# Design review: a minibinder against a DUF306 domain-containing protein

The target is a DUF306 domain-containing protein from Echinicola.

Target sequence, possibly one domain of the protein: MIVFGLFSCGGPTDIGKYEWSVREINGAPATQEQLAKLSLKFEAESKVTGQAPCDEFRGKAVYNKDKVKFTTLYTDQNSCDQGALQSAYLSSLENSATYTTTANRMVFFDKDGNITVEFEQKK

The site consists of β-strands, bearing threonines and a few hydrophobic and charged side chains, and their largely polar adjoining loops.

Starting minibinder, 69 residues: SREDLERFWRAFVRAVRRGDAELAIRAFELLVAEARESGYDVDFPRPRSLRQAREAAEAFAEFLRRNLQ

Predicted complex (target, then binder):
Amino acid sequence: MIVFGLFSCGGPTDIGKYEWSVREINGAPATQEQLAKLSLKFEAESKVTGQAPCDEFRGKAVYNKDKVKFTTLYTDQNSCDQGALQSAYLSSLENSATYTTTANRMVFFDKDGNITVEFEQKK
Amino acid sequence: SREDLERFWRAFVRAVRRGDAELAIRAFELLVAEARESGYDVDFPRPRSLRQAREAAEAFAEFLRRNLQ
């Protein structure tokens, strides 16, 4: 029992403890090099920051043990040749309603249960 | 957890039914990762096509029947 508890996975990951890099954005074609540069970090006071393809973004997000909600995401409005990917990433975040973690992955889902974004723990 | 397994299972089955081989492959990877995180000693080969994803679905459904019901 104690040995099993020591080697088995623990309880739910505290997603606020880590920075996350993007692994996939559902429906958005991108290379792994492009995706690996994108990030998300939950901050104090219901804030969120991260790297999008053209800009860093920031805004508000709340989460509990299985739900997540992004309310206001904004950038410095820089343009680049990856604007479609930027819009897809930010929209995927804003459409997310629930999340699950498994191993070093964090996966967001929309209200219908479709995967929106998958992340990998950076640290 | 069993709830997380069921979420990934449903996402995987949906992708297979839609014929979305790339999403099915990725969803299956997540499903196997969650099975291992939940303490199961699973060794499912990674599907590389929709046909292999359908075969994986049959094998994993059998695993679920044995271990979750």

All structures and binding outcomes here are computed, and none is measured. Each mutant is made from and compared with the template, the best design up to that point.

## 1. p.Phe8Leu

Binder Phe8 lies in helix 1; its contacts are unknown because the starting design cannot be placed reliably. In the prediction, p.Phe8Leu renders the binder more potent at binding the target. Leu8 rests against target Thr100, where a smaller aliphatic side chain may fit better than a ring. This mutant becomes the template.

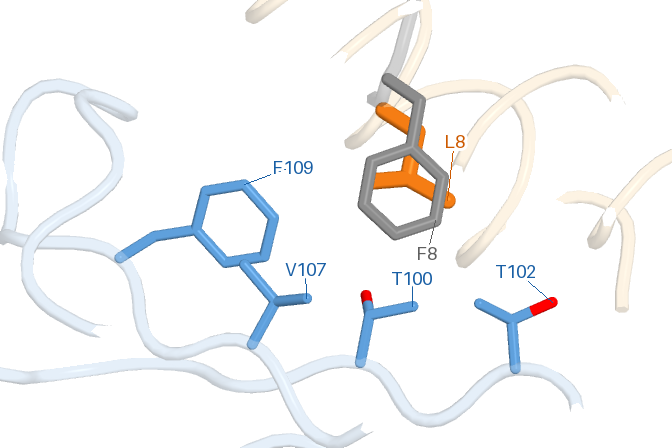
p.Phe8Leu with target Thr100, Thr102, Val107 and Phe109, showing the old side chain in gray, the new in orange and target residues in blue. Dashes in these pictures mark polar contacts in a single prediction; the discussion ignores those that don't recur across predictions.

## 2. p.Arg14Glu and p.Leu30Phe

Binder Arg14 (helix 1) hydrogen-bonds to target Asn114 and the Asp112 backbone; binder Leu30 (helix 2) lies against target Thr102, Arg105 and Val107. If tested, this pair should come out far behind the template. No dependable binding mode emerges. Glutamate may repel target Asp112, or phenylalanine may crowd the strands.

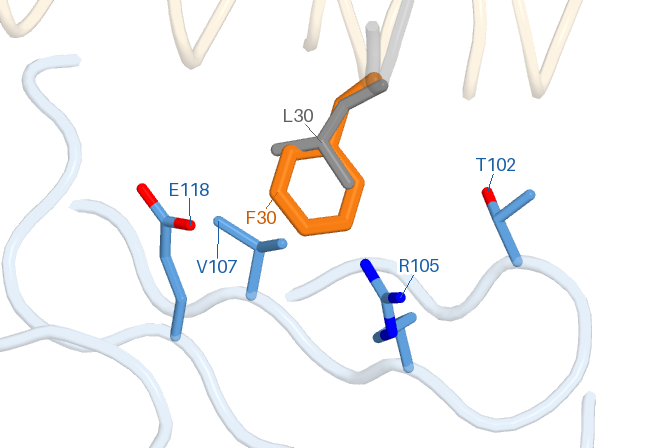
p.Leu30Phe with target Thr102, Arg105, Val107 and Glu118.

## 3. p.Asp4Asn and p.Leu23Ile

Binder Asp4 (helix 1) touches and hydrogen-bonds to target Thr100; binder Leu23 (helix 2) grazes target Asn26 and Ile115. Given both mutations, the mutant is expected to fall short of the template in binding. Its placement is uncertain, leaving no contacts to explain the cost of these conservative changes.

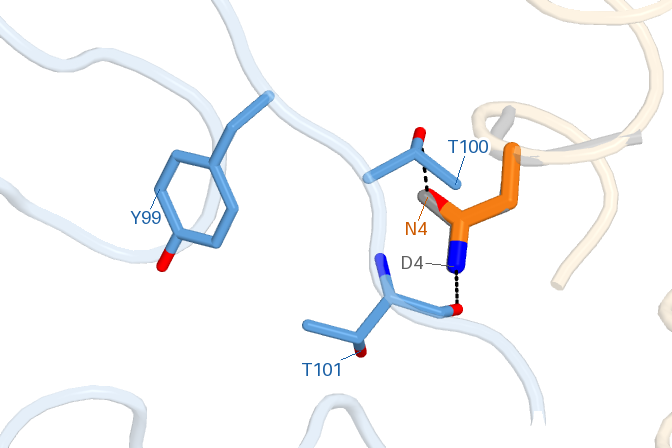
p.Asp4Asn with target Tyr99, Thr100 and Thr101.

## 4. p.Arg18Gln and p.Leu23Ala

Binder Arg18 (helix 1) brushes target Asn114, as binder Leu23 does target Asn26 and Ile115. The pair is likely detrimental to binding, as modelled. Gln18 keeps its faint contact, Ala23 reaches only target Asn26, and binder Arg7 leaves target Thr98. Reduced packing may be responsible.

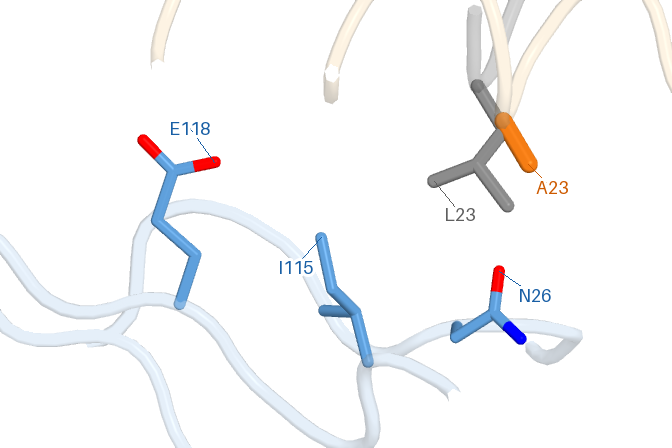
p.Leu23Ala with target Asn26, Ile115 and Glu118.

## 5. p.Asp4His and p.Arg18Gln

Binder Asp4 hydrogen-bonds to target Thr100, while binder Arg18 just reaches target Asn114. Together, these mutations are expected to lower affinity. The binder has no clear placement. Histidine may be too bulky, but p.Arg18Gln, shared with the previous mutant, could also be responsible.

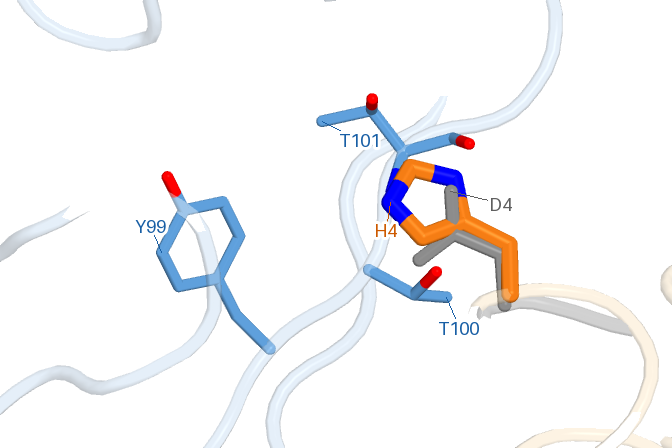
p.Asp4His with target Tyr99, Thr100 and Thr101.

## 6. p.Arg14Asn and p.Glu22Arg

Binder Arg14 bonds to target Asn114 and the Asp112 backbone; binder Glu22 (helix 2) has no consistent partner. The pair renders the modelled binder far more potent at binding. Asn14 keeps both hydrogen bonds and Arg22 forms a salt bridge with target Glu24, although binder Arg7 leaves target Thr98. Reversing the charge near an acid may help, as may bonding through a less flexible side chain; neither is isolated. Both mutations join the template.

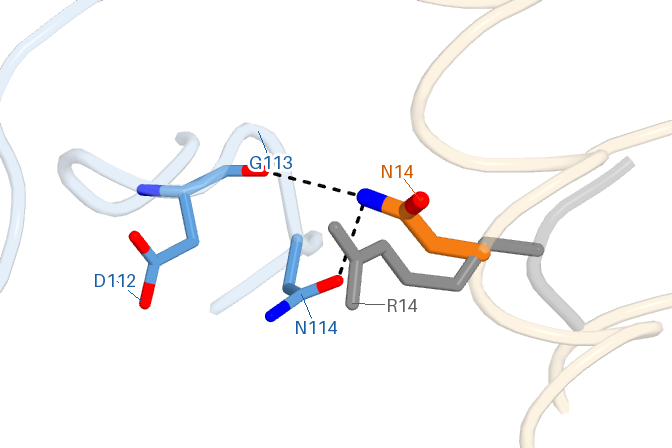
p.Arg14Asn with target Asp112, Gly113 and Asn114.

## 7. p.Leu8Val and p.Asn14Tyr

Binder Leu8 sits against target Thr100 and Phe109, and binder Asn14 bonds to target Asp112 and Asn114. If tested, this mutant should finish far behind the template. It finds no reliable orientation. Valine may be too short and suits helices poorly, while tyrosine may overfill the space beside the loop.

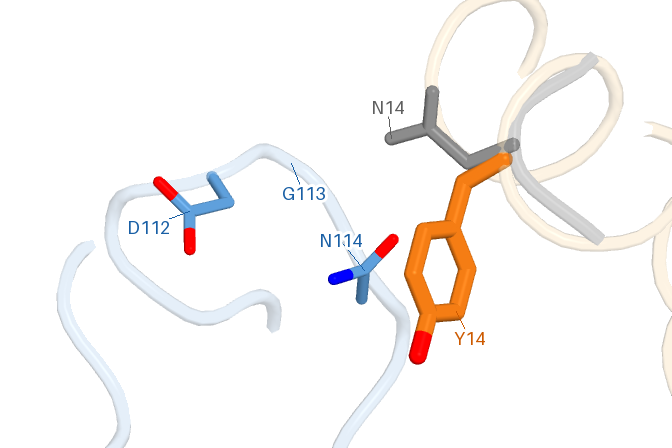
p.Asn14Tyr, overlaid on the earlier design's pose, with target Asp112, Gly113 and Asn114.

## 8. p.Arg10Glu and p.Asp20Ala

Binder Arg10 (helix 1) skims target Asp112 and Gly113; binder Asp20, in a loop, skims target Asn26. Given these mutations, binding is expected to fall far short of the template's. Glu10 retains the faint contacts and Ala20 has none that persist. Binder Arg7 loses its hydrogen bond to target Thr100, and binder Arg26 its salt bridge and packing with target Glu24. Repulsion from target Asp112 might shift the binder.

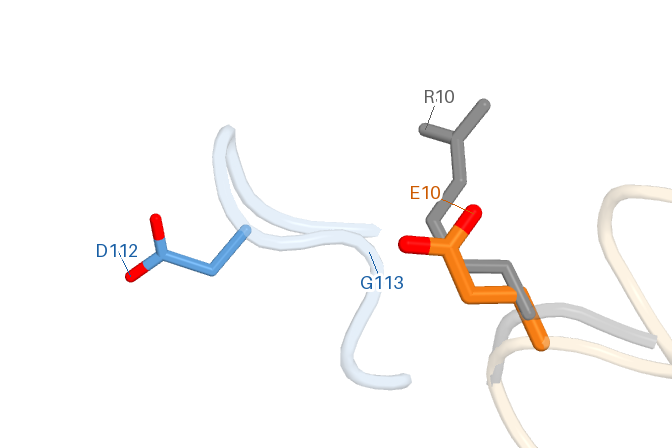
p.Arg10Glu with target Asp112 and Gly113.

## 9. p.Arg7Tyr and p.Glu37Thr

Binder Arg7 (helix 1) forms a salt bridge with target Asp66, bonds to Thr100 and leans on Phe109. Binder Glu37 (helix 2) contacts target Thr102 and Ala103, bonding to the latter's backbone. The pair is predicted to be highly detrimental to binding. No trustworthy complex results. Tyrosine cannot supply the salt bridge and threonine has less reach, so either could contribute.

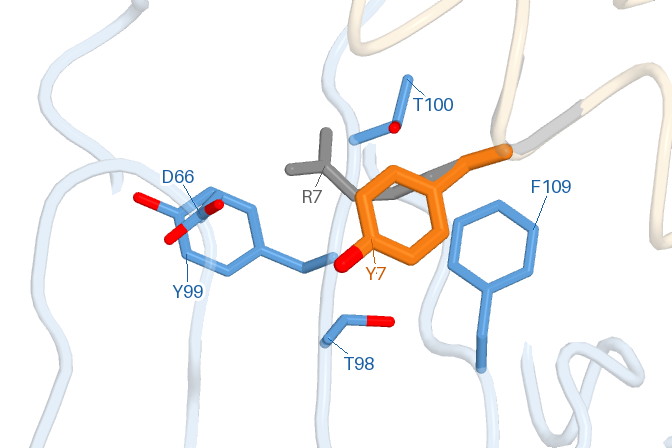
p.Arg7Tyr, overlaid on the earlier design's pose, with target Asp66, Thr98, Tyr99, Thr100 and Phe109.

## 10. p.Ala27Arg and p.Leu30Phe

In binder helix 2, Ala27 lightly touches target Ile115, and Leu30 meets target Arg105, Val107 and Glu118. These mutations are expected to lower affinity sharply. The binding mode is unresolved; both add bulk, which may hold the helix off the strands.

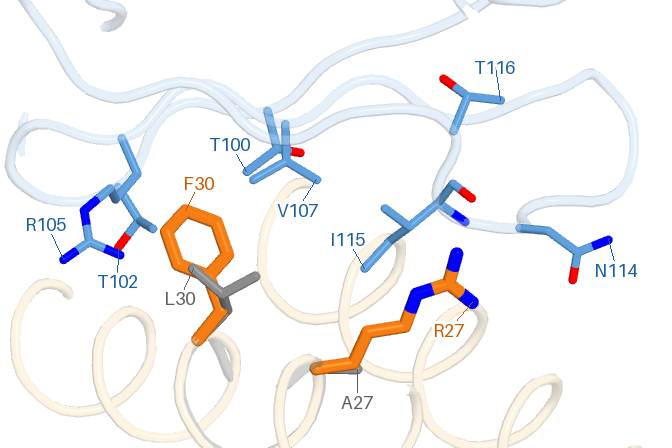
p.Leu30Phe and p.Ala27Arg, overlaid on the earlier design's pose, with target residues including Arg105, Val107 and Ile115.

## 11. p.Asp4Ala

Binder Asp4 both packs against and bonds to target Thr100. By computation, p.Asp4Ala renders the binder neither appreciably more nor less potent. Ala4 keeps only the packing, suggesting that the hydrogen bond is dispensable. Binder Arg7 also loses its bond to target Thr100, and binder Arg26 its hold on target Glu24, so those losses alone probably do not explain mutant 8. The template keeps Asp4.

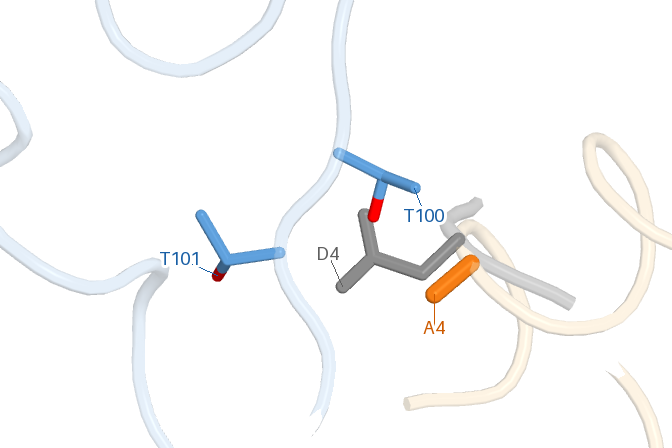
p.Asp4Ala with target Thr100 and Thr101.

## 12. p.Arg7Phe and p.Leu23Gln

Binder Arg7 engages target Asp66, Thr100 and Phe109; binder Leu23 now rests on target Asn26 and Ile115. If tested, the pair should trail the template by a wide margin. The binder's position becomes doubtful. Again an aromatic ring removes the charge that pairs with target Asp66, a plausible cause, though never tested alone.

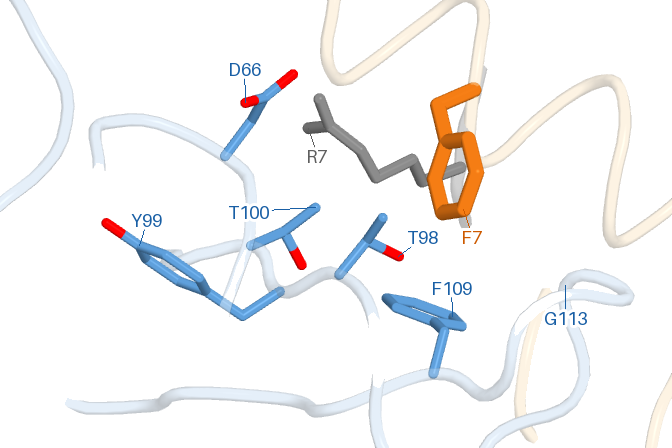
p.Arg7Phe with target residues including Asp66, Thr100 and Phe109.

## 13. p.Leu23Lys and p.Ala33Leu

Binder Leu23 contacts target Asn26 and Ile115, while binder Ala33 (helix 2) hardly reaches target Thr102. Given this pair, the mutant is expected to surpass the template in binding. Lys23 lies against and hydrogen-bonds to target Asn26. Leu33 covers target Thr102, Ala103 and Arg105, while binder Leu30 releases that arginine. The new hydrogen bond, the broader packing or both may explain the gain. Both mutations enter the template.

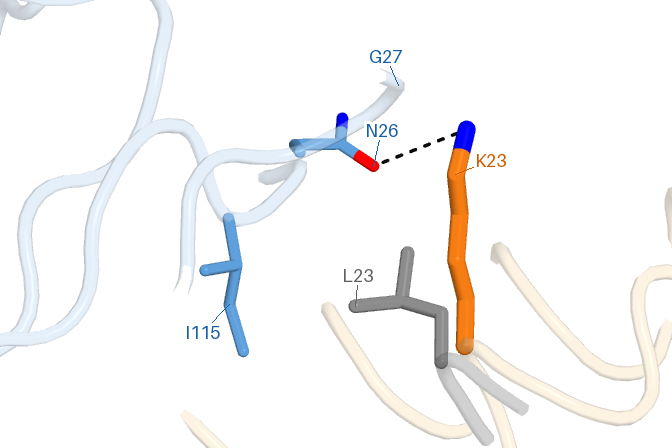
p.Leu23Lys with target Asn26, Gly27 and Ile115.

## 14. p.Glu37Ala

Binder Glu37 rests on target Ala103. Relative to the template, p.Glu37Ala is predicted to be detrimental to binding. Ala37 only grazes target Cys9 and Thr102, and binder Leu33 loses target Thr102 and Ala103. Target Arg105 gains a salt bridge from binder Glu29 and packing from binder Leu30, apparently without compensating. The longer glutamate may keep this end of helix 2 seated.

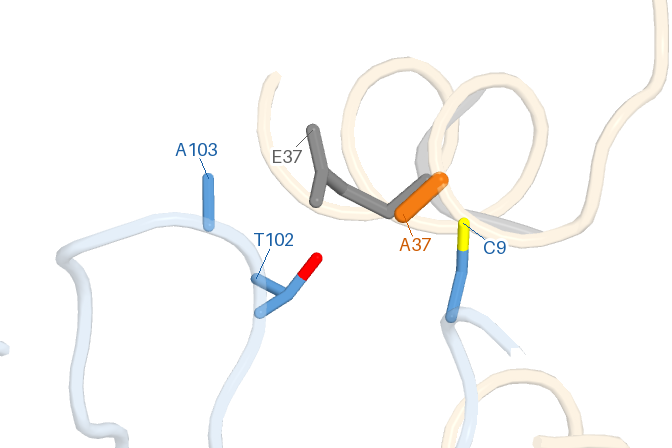
p.Glu37Ala with target Cys9, Thr102 and Ala103.

## 15. p.Leu30Phe and p.Glu34Leu

Binder Leu30 contacts target Val107 and Glu118; binder Glu34, a turn later, touches and hydrogen-bonds to target Thr102. The mutations are expected to lower affinity greatly. No convincing arrangement emerges. Leucine's side chain cannot hydrogen-bond, and every mutant carrying Phe30 fares much worse, suggesting crowding, although a second mutation is always present.

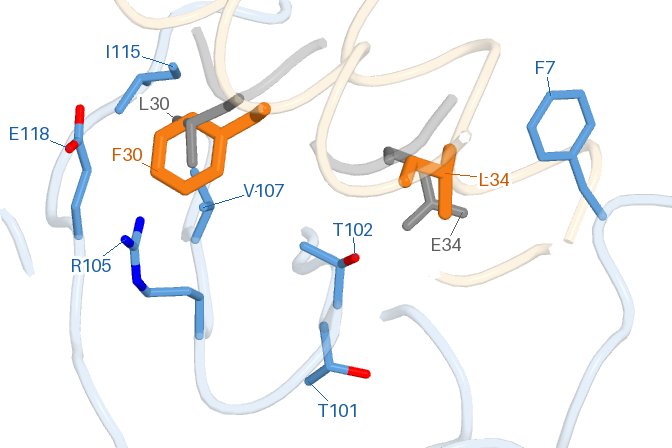
p.Leu30Phe and p.Glu34Leu with target residues including Thr102, Arg105, Val107 and Glu118.

## 16. p.Asp4Gln and p.Arg10Tyr

Binder Asp4 bonds to target Thr100; binder Arg10 now bonds to the target Asp112 backbone and lies on Gly113. In the model, this pair renders the binder far less potent. Gln4 bonds to the target Thr101 backbone instead, and Tyr10 keeps only target Gly113. Binder Arg7, Asn14 and Arg18 lose bonds to target Thr100, Asp112 and Asn114 respectively, and binder Arg26 nears the like-charged target Arg105. This disturbance seems to outweigh the contacts gained by binder Arg7 and Leu30.

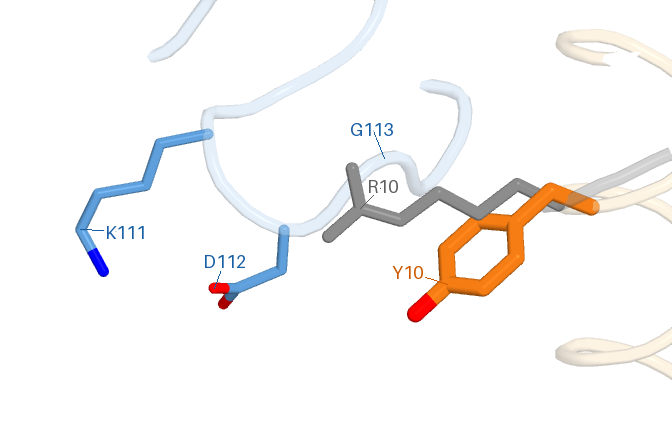
p.Arg10Tyr with target Lys111, Asp112 and Gly113.

## 17. p.Asp20Asn

Binder Asp20 has no lasting target contact in this template. If tested, p.Asp20Asn should come out about level with it. Asn20 is similarly unengaged, which probably explains the tolerance. Binder Glu29 gains a salt bridge with target Arg105, while binder Lys23 loses packing against target Asn26. The template keeps Asp20.

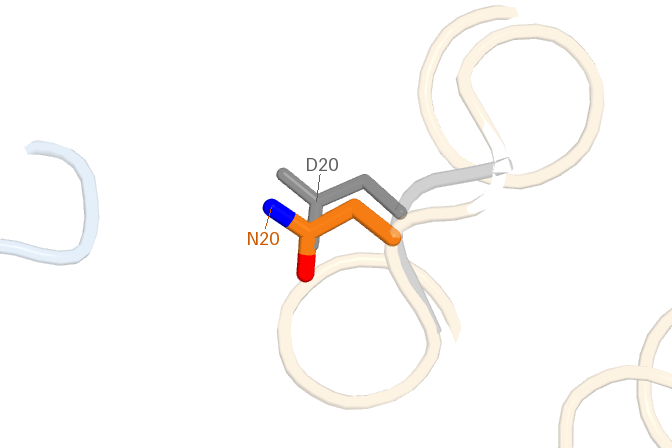
p.Asp20Asn, with no target residue near enough to draw.

## The best design and what the target favors

Mutant 13 is the best overall, carrying p.Phe8Leu, p.Arg14Asn, p.Glu22Arg, p.Leu23Lys and p.Ala33Leu. It is predicted to bind far better than the starting design, with a confidently modelled interface.

Final sequence: SREDLERLWRAFVNAVRRGDARKAIRAFELLVLEARESGYDVDFPRPRSLRQAREAAEAFAEFLRRNLQ

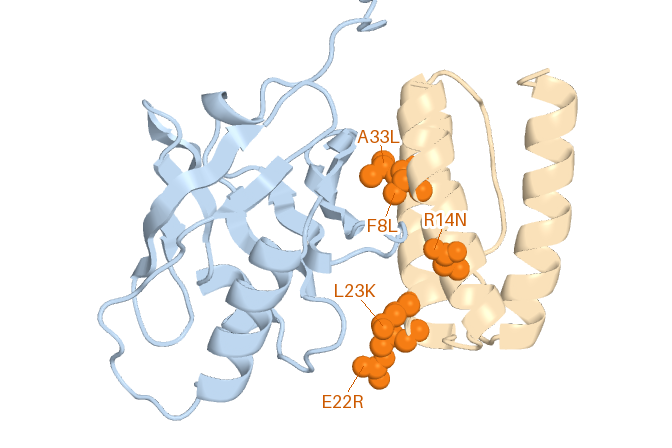
The final complex, with the target pale blue, the binder pale orange and side chains that differ from the start as orange spheres.

On binder helix 1, the predictions favor compact hydrophobic residues, Leu8 and Ala11, against target Phe109, and a positive Arg7 paired with target Asp66. The binder's hydrogen-bond donors Arg10, Asn14 and Arg18 hold the target's Asp112–Asn114 loop.

On helix 2, they favor basic residues near target Glu24 and Asn26. Binder Lys23 bonds to the asparagine, and Arg26, rather than Arg22, makes the salt bridge in the final model. Binder Leu30 and Leu33 supply aliphatic packing around target Val107 and Arg105, while the long, polar Glu34 and Glu37 of the binder reach target Thr102 and Ala103.

Binder position 4 tolerates alanine, and position 20 asparagine. The predictions disfavor phenylalanine at 8 and alanine at 37. On the weaker evidence of paired mutations, they also argue against aromatic rings at 7, 10, 14 and 30, acids at 10 and 14, a bulky residue at 27 and a nonpolar one at 34.